Designing an antibody against purine nucleoside phosphorylase

This site on purine nucleoside phosphorylase mixes positive and negative side chains with aromatic rings, mostly on loops. A binder must pair with the charges well enough to repay the cost of displacing their water, while also fitting against the rings.

Target sequence: MQYVLISACLLGHPVRYDGRSAPRDHEVLARWRDEGRIVPVCPEVAGGMPIPRPPAEIEPGADAAAVLGGRARVMAVSGEDATVPFVHGAQLALAAARERGIRIAVLKEGSPSCGSGYVYDGSFSGQRQPGVGVTAQLLADAGVRVFSEWQWTEAAACLARLEAGDGL

Starting antibody Fv: VH: QVQLVESGGGVVQPGRSLRLSCAASGFTFKSYEMHWVRQAPGKGLEWVAVILNIFNNTYSVDSVKGRFTISRDNSKNTLFLQMNSLRAEDTAVYYCAKDGVYDSSDRVMDVWGQGTTVTVSS VL: QSVLTQPPSVSAAPGQKVTISCSGSSSNFGGYDFSWYQQLPGTAPKLLIYDNDKRPSGIPDRFSGSKSGTSTTLGITGLQTGDEADYYCGTDNSRTDSVVFGGGTKLTVL

Computed backbone of the complex, before any changes:
Amino acid sequence: MQYVLISACLLGHPVRYDGRSAPRDHEVLARWRDEGRIVPVCPEVAGGMPIPRPPAEIEPGADAAAVLGGRARVMAVSGEDATVPFVHGAQLALAAARERGIRIAVLKEGSPSCGSGYVYDGSFSGQRQPGVGVTAQLLADAGVRVFSEWQWTEAAACLARLEAGDGL
Amino acid sequence: QVQLVESGGGVVQPGRSLRLSCAASGFTFKSYEMHWVRQAPGKGLEWVAVILNIFNNTYSVDSVKGRFTISRDNSKNTLFLQMNSLRAEDTAVYYCAKDGVYDSSDRVMDVWGQGTTVTVSS
Amino acid sequence: QSVLTQPPSVSAAPGQKVTISCSGSSSNFGGYDFSWYQQLPGTAPKLLIYDNDKRPSGIPDRFSGSKSGTSTTLGITGLQTGDEADYYCGTDNSRTDSVVFGGGTKLTVL
């Protein structure tokens, strides 16, 4: 049985920066919950960030690969450097994925940790740019397919192919 | 300033095709999900389709599946709706909408175009 | 068969308060956040309320939203003749990868 790594806020855990959750009730999620295949993760909290916490963005002109490589920072709106807990949380998420042989993750879109299609541009102005979060990047580098909470059907199709022996 | 401008509407006979366009400006188009929403004369809003910002994934209402195709050209900041095998019940004003209110975790259509009218009349 | 039900019409005099209800037909709606859209005659819809009770920039505080269980309510105080419009609730139906709107409510200001 293949396990799936899922952002804890999508499961109803109140771990977002503002203390809220972002629960989803998609039929795929309900099925995977019933099958007992979900491994929850909140990389920011696992890495030591409090709840609540100031929102954070990857600094302007940088990307998650640069953050992981020590060449760029994740900055809170308060001006605090959050790089260490973001990178540590990403490493803990990867360790959890490796422990269970996880090949698929469904992560919260737009997050500087978990985003898979976009992140914010570091200006704290609500401007999106193409990119990935720090955790999403690290998981992808390790061969984990990362989907957002808008791609449950695609994630389920990918999981079905893996369990049929077809590969990614 | 974010702007969405629809075009391509018109009067057509049942069974014919139309292609709608939506020109977007004032935001990073390729980073946002985009929607089509329609409104039949004297009726309410009906969501038609969405296209994601990644992998060109699409979802649509059942009544248009197999007939309508949503697509995008990110190099031209343009959203499209290809409408084939048109029926009288497809008669509506078609709106292009941008999704993505800052700090919302849901699909919320924060900017709308003014719409383009499609009339399917035999 | 998830449906959002709104009254077809409401009316009130200028300066009064009005509420418009939106009820989900399924218990699943208890976990959803709701938005409200205003459509003035002959114009495109405009976002008034998102995440149940938040106002976008430029929306006056006489517009308010609330949620209780599977139901959401738009409140409008200090009614003006310019508020005469159709009002739609909407939600992201994550169960089916779709967006659902209510049938709309015509507000008449008499």

All structures and binding effects here are computed, not measured. The prefixes H: and L: mark the binder's heavy and light chains, target residues have no prefix, and numbering is sequential along each chain. Each variant is built from and compared with the current lead, initially the starting design.

1. L:Asp92 rests against Trp150, and L:Ser94 hydrogen-bonds to Asp25. After changing L:aspartate 92 to arginine and L:serine 94 to threonine, how well does the antibody bind? Prediction: Probably far less well than before. No reliable binding arrangement emerges. The long, positive arginine or threonine's extra methyl may fit poorly.

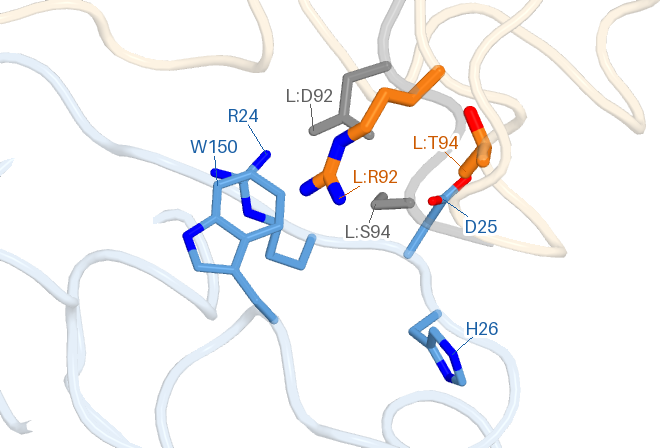
L:aspartate 92 to arginine and L:serine 94 to threonine are overlaid on the lead's pose, with old side chains gray, new ones orange, and the target's Asp25 and Trp150 blue. The close-ups each come from a single predicted structure, whose polar contacts are dashed; the text counts only contacts that most of the models share.

2. H:Val101 has no lasting target contact. Is the H:valine 101 to glycine variant better, worse or the same for binding? Prediction: Much worse. The antibody's placement becomes uncertain. Direct contacts do not explain this, but glycine may make the loop too flexible.

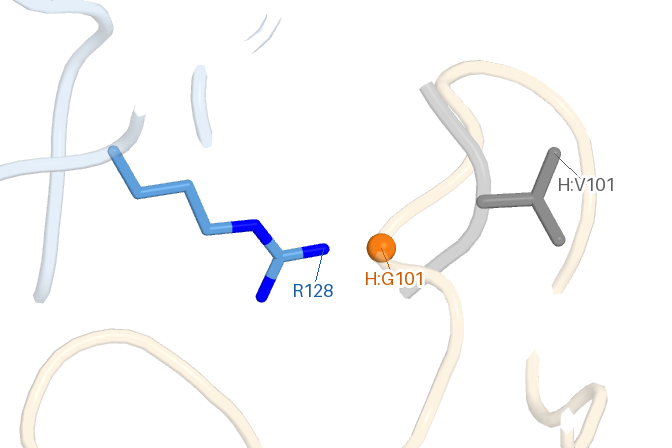
H:valine 101 to glycine is overlaid on the lead's pose near Arg128.

3. H:Asn57 hydrogen-bonds to Gln151 and Glu154, while H:Arg107 lies against Trp150. Do H:asparagine 57 to glycine and H:arginine 107 to asparagine push affinity up or down? Prediction: Sharply down. The complex cannot be modelled confidently. Either shortened side chain could forfeit useful contacts.

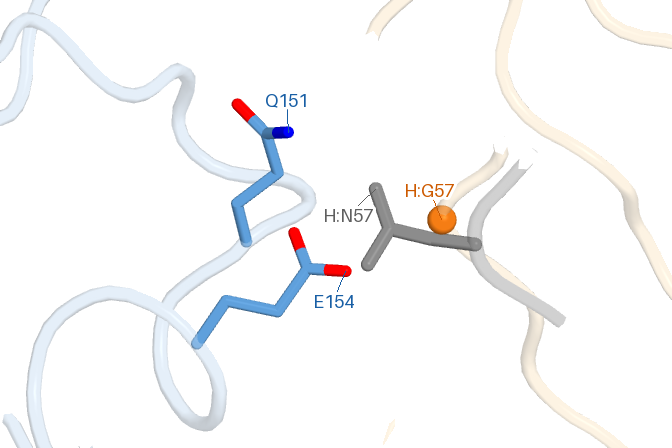
H:asparagine 57 to glycine is shown with Gln151 and Glu154.

4. H:Arg107 touches Trp150, and L:Asp97 hydrogen-bonds to His26 and Thr153. Would H:arginine 107 to leucine with L:aspartate 97 to glycine strengthen, weaken or preserve binding? Prediction: Weaken it greatly, by this estimate. No dependable pose results. Leucine lacks the positive charge that can attract an aromatic ring, and glycine cannot make side-chain hydrogen bonds, so either may be responsible.

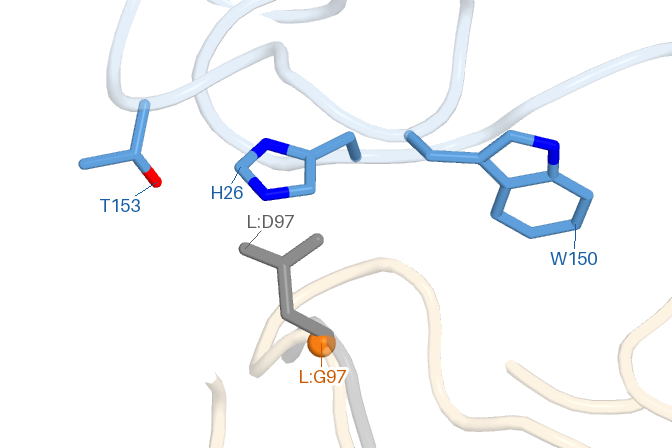
L:aspartate 97 to glycine is overlaid on the lead's pose near His26, Trp150 and Thr153.

5. H:Ser31 touches Arg128 and Gln129, with a backbone hydrogen bond to Arg128; H:Asn56 has no consistent partner. Do H:serine 31 to alanine and H:asparagine 56 to glycine improve recognition? Prediction: Yes, recognition improves, and both are carried forward. Alanine keeps serine's contacts, so the hydroxyl seems dispensable. Glycine still has no partner but might ease a turn in its loop. The contacts leave the gain unexplained.

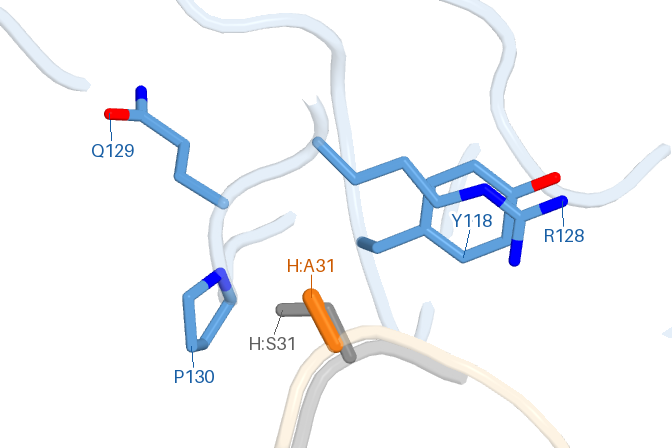
H:serine 31 to alanine is shown with Arg128, Gln129 and Pro130.

6. H:Ala31 meets Arg128 and Gln129, while L:Tyr32 touches and hydrogen-bonds to Asp25. Do H:alanine 31 to serine and L:tyrosine 32 to arginine favour binding or disfavour it? Prediction: They disfavour it. Serine keeps the same contacts. Arginine bonds to the Pro23 backbone but sits near the like-charged Arg24, and L:Ser94 and L:Arg95 lose hydrogen bonds to Asp25. These costs may outweigh new bonds from H:Asp103 to Arg16 and Tyr120.

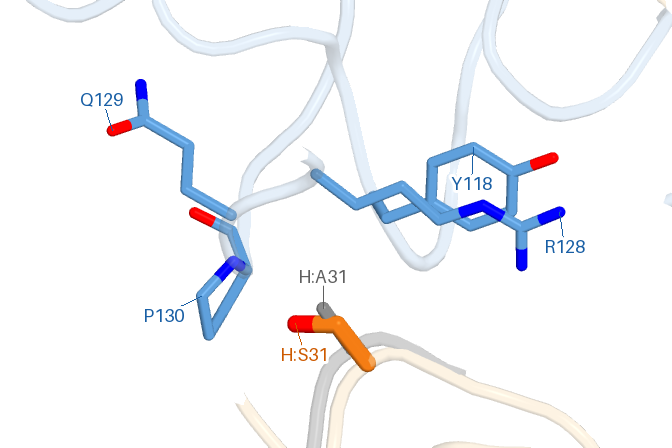
H:alanine 31 to serine is shown with Arg128, Gln129 and Pro130.

7. H:Asn57 bonds to Gln151 and Glu154, and L:Asn28 grazes Asp25. After H:asparagine 57 to threonine and L:asparagine 28 to lysine, how well does the antibody bind? Prediction: Probably about as well as before, so the current lead stays. Threonine keeps the hydrogen bonds, suggesting that another small polar residue can serve here. Lysine remains at the edge of Asp25 without forming a salt bridge.

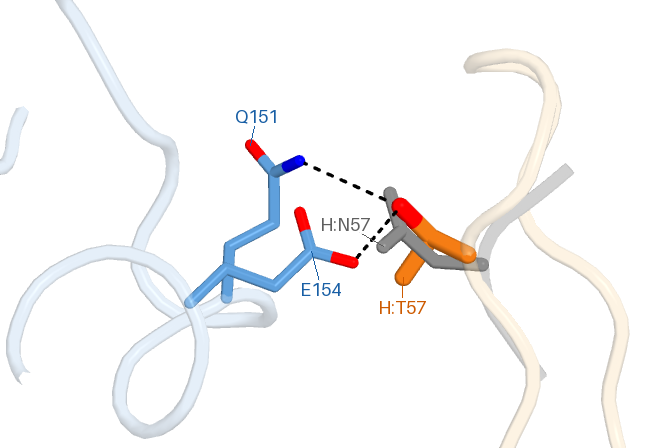
H:asparagine 57 to threonine is shown with Gln151 and Glu154.

8. H:Asp106 forms a salt bridge with Arg24, and L:Gly31 brushes Pro23. Is a variant with H:aspartate 106 to glycine and L:glycine 31 to asparagine better, worse or the same? Prediction: Better, and both join the current lead. The new residues touch the target only lightly. The Arg24 bridge goes, as does one from L:Asp33 to Arg20, but H:Asp103 gains salt bridges with Arg16 and Arg20 and a backbone hydrogen bond to Tyr120. Glycine may let the heavy-chain loop settle differently, though neither substitution is tested alone.

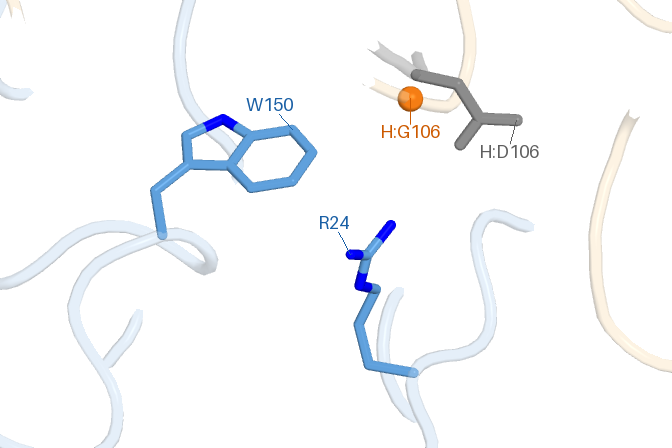
H:aspartate 106 to glycine is shown with Arg24 and Trp150.

9. H:Tyr32 lies against Arg128 and bonds to its backbone; H:Phe55 covers Ser116, Gly117 and Gln151. Do H:tyrosine 32 to arginine and H:phenylalanine 55 to glutamine push affinity up or down? Prediction: Far down. No convincing complex emerges. Losing the rings, or placing a positive charge beside Arg128, could explain it.

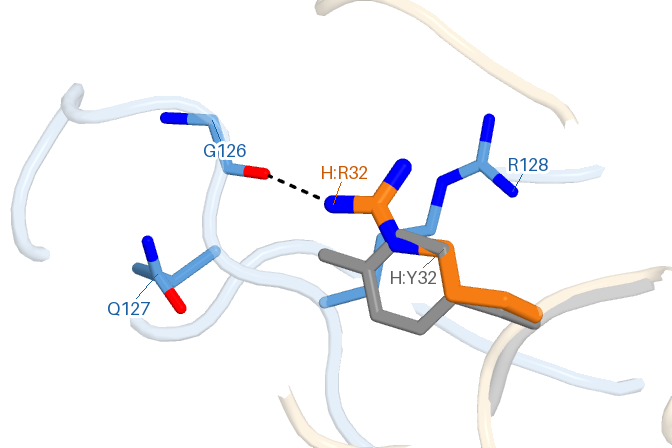
H:tyrosine 32 to arginine is shown with Gly126, Gln127 and Arg128.

10. H:Val101 now just reaches Tyr120. In this setting, would H:valine 101 to glycine strengthen, weaken or preserve binding? Prediction: Weaken it severely, by this estimate. The pose is again uncertain. A repeated loss at a residue with so little target contact suggests that valine supports the loop's shape.

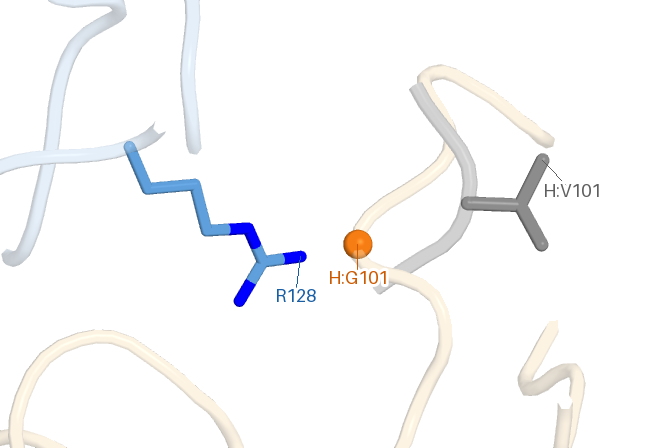
H:valine 101 to glycine is shown with Arg128.

11. H:Asp99 makes only marginal contact with Arg128. Does H:aspartate 99 to glutamate confer improved recognition? Prediction: Yes, recognition improves, and this becomes the current lead. Glutamate still only skims Arg128, while H:Asn53 gains a hydrogen bond to Glu109. The longer side chain may act indirectly, by adjusting neighbouring loops.

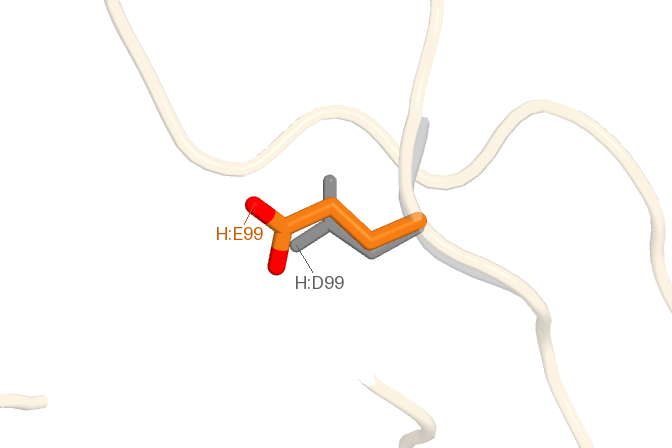
H:aspartate 99 to glutamate is shown with no target residue close enough to draw.

12. H:Thr28 rests on Pro130, and L:Lys54 forms a salt bridge with Asp18 while lying near Arg20. Do H:threonine 28 to tyrosine and L:lysine 54 to tryptophan favour binding or disfavour it? Prediction: They disfavour it. Tyrosine reaches both Gln129 and Pro130, but tryptophan finds no stable partner. Losing the salt bridge probably costs more than the extra packing and relief from repulsion return.

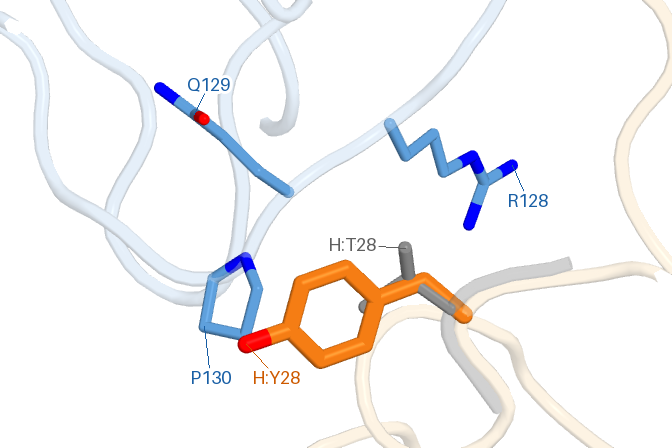
H:threonine 28 to tyrosine is shown with Arg128, Gln129 and Pro130.

13. H:Tyr32 contacts Arg128 and bonds to its backbone, and H:Phe55 lies over Ser116 and Gly117. After H:tyrosine 32 to tryptophan and H:phenylalanine 55 to glutamine, how well does the antibody bind? Prediction: Probably much less well. Tryptophan keeps the packing without the hydrogen bond, and glutamine hardly reaches Ser116 and Gln151. H:Thr28 also loses Pro130, and H:Asn53 its bond to Glu109. The glutamine, shared with variant 9, is a suspect, but both variants also remove the tyrosine.

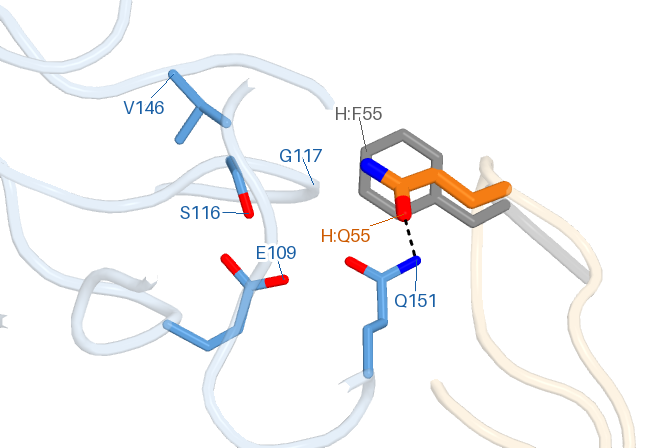
H:phenylalanine 55 to glutamine is shown with Ser116, Gly117 and Gln151.

14. H:Gly106 grazes Trp150, and L:Ser94 bonds to the backbone and side chain of Asp25. Is a variant with H:glycine 106 to tryptophan and L:serine 94 to asparagine better, worse or the same? Prediction: Far worse. The antibody has no clear placement. A bulky ring may crowd the space beside Trp150, although asparagine could also disturb the bonds to Asp25.

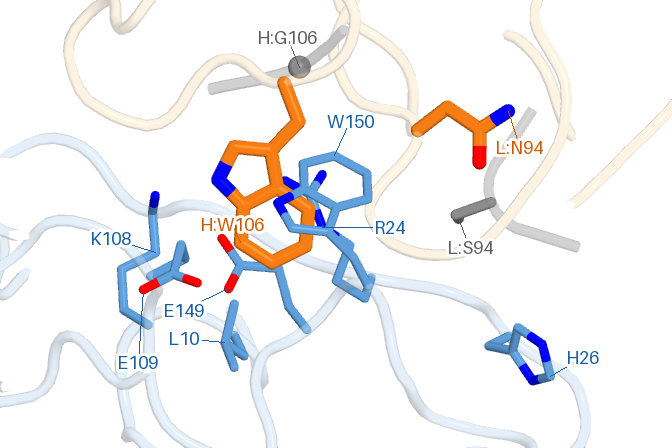
H:glycine 106 to tryptophan and L:serine 94 to asparagine are overlaid on the lead's pose near Arg24, His26 and Trp150.

15. H:Asp103 pairs with Arg16 and Arg20 and hydrogen-bonds to Tyr17 and Tyr120; H:Arg107 lies against Trp150. Do H:aspartate 103 to glutamate and H:arginine 107 to glycine push affinity up or down? Prediction: Steeply down. No trustworthy pose appears. Glutamate may be too long for this network, but removing the arginine could suffice.

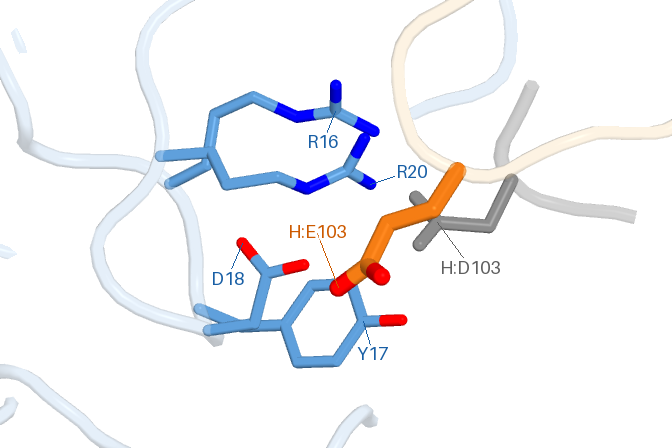
H:aspartate 103 to glutamate is overlaid on the lead's pose near Arg16, Tyr17, Asp18 and Arg20.

16. H:Arg107 has Trp150 as its partner. Would H:arginine 107 to isoleucine alone strengthen, weaken or preserve binding? Prediction: Weaken it greatly, by this estimate. The bound arrangement is unresolved. With variants 3, 4 and 15, this suggests that arginine's reach or flat, positive tip matters, and that a hydrophobic side chain is not enough.

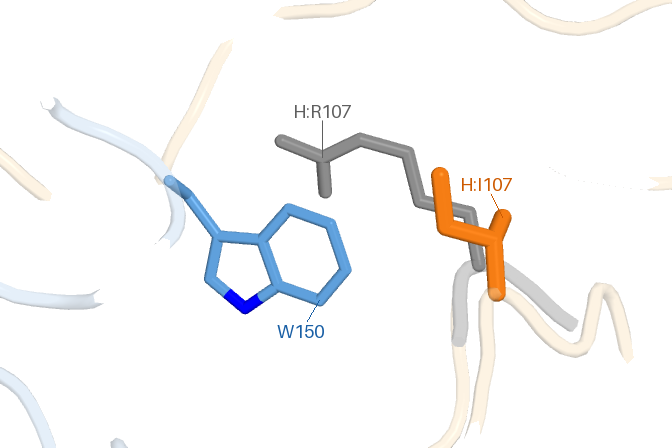
H:arginine 107 to isoleucine is overlaid on the lead's pose beside Trp150.

17. L:Ser94 hydrogen-bonds to Asp25. Does L:serine 94 to aspartate confer improved recognition? Prediction: No; recognition is about the same, and serine stays. Aspartate gives up Asp25 for a backbone-to-backbone bond with His26, while L:Tyr32 shifts from Asp25 to Arg24 and H:Asn53 from Glu109 to Gly117. The exchanges seem to balance.

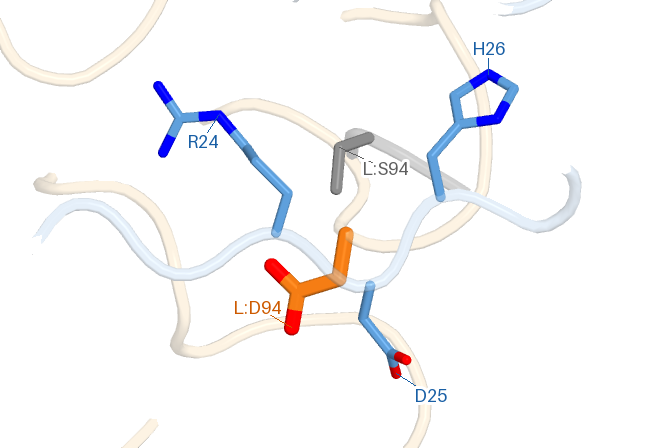
L:serine 94 to aspartate is shown with Arg24, Asp25 and His26.

The best design overall is variant 11, predicted to bind far better than the start. It carries H:serine 31 to alanine, H:asparagine 56 to glycine, H:aspartate 99 to glutamate, H:aspartate 106 to glycine and L:glycine 31 to asparagine.

Final sequence: VH: QVQLVESGGGVVQPGRSLRLSCAASGFTFKAYEMHWVRQAPGKGLEWVAVILNIFGNTYSVDSVKGRFTISRDNSKNTLFLQMNSLRAEDTAVYYCAKEGVYDSSGRVMDVWGQGTTVTVSS VL: QSVLTQPPSVSAAPGQKVTISCSGSSSNFGNYDFSWYQQLPGTAPKLLIYDNDKRPSGIPDRFSGSKSGTSTTLGITGLQTGDEADYYCGTDNSRTDSVVFGGGTKLTVL

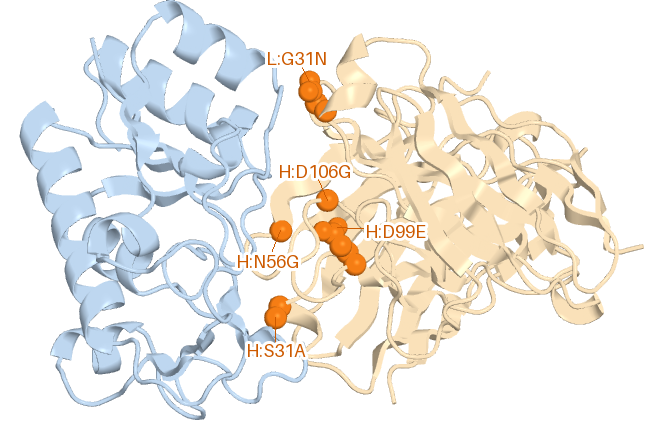
The whole final complex shows the target in pale blue and the binder in pale orange, with side chains that differ from the start as orange spheres.

For this target, the predictions favour arginine at H:107 against Trp150, aspartate at H:103 beside Arg16 and Arg20, and lysine at L:54 paired with Asp18. They favour keeping the aromatic residues H:Tyr32 on Arg128, H:Phe55 over Ser116 and Gly117, and L:Tyr32 beside Asp25, along with a small hydrogen-bonding residue at H:57 for Gln151 and Glu154. Of these positions, only H:107 is tested alone.

Behind the contacts, the predictions favour glutamate at H:99 and valine at H:101, and less certainly glycine at H:56 and H:106. They argue against glycine at H:101, shortening H:Arg107 and, on the evidence of paired substitutions, adding bulk at H:106 or positive charge beside Arg24 or Arg128.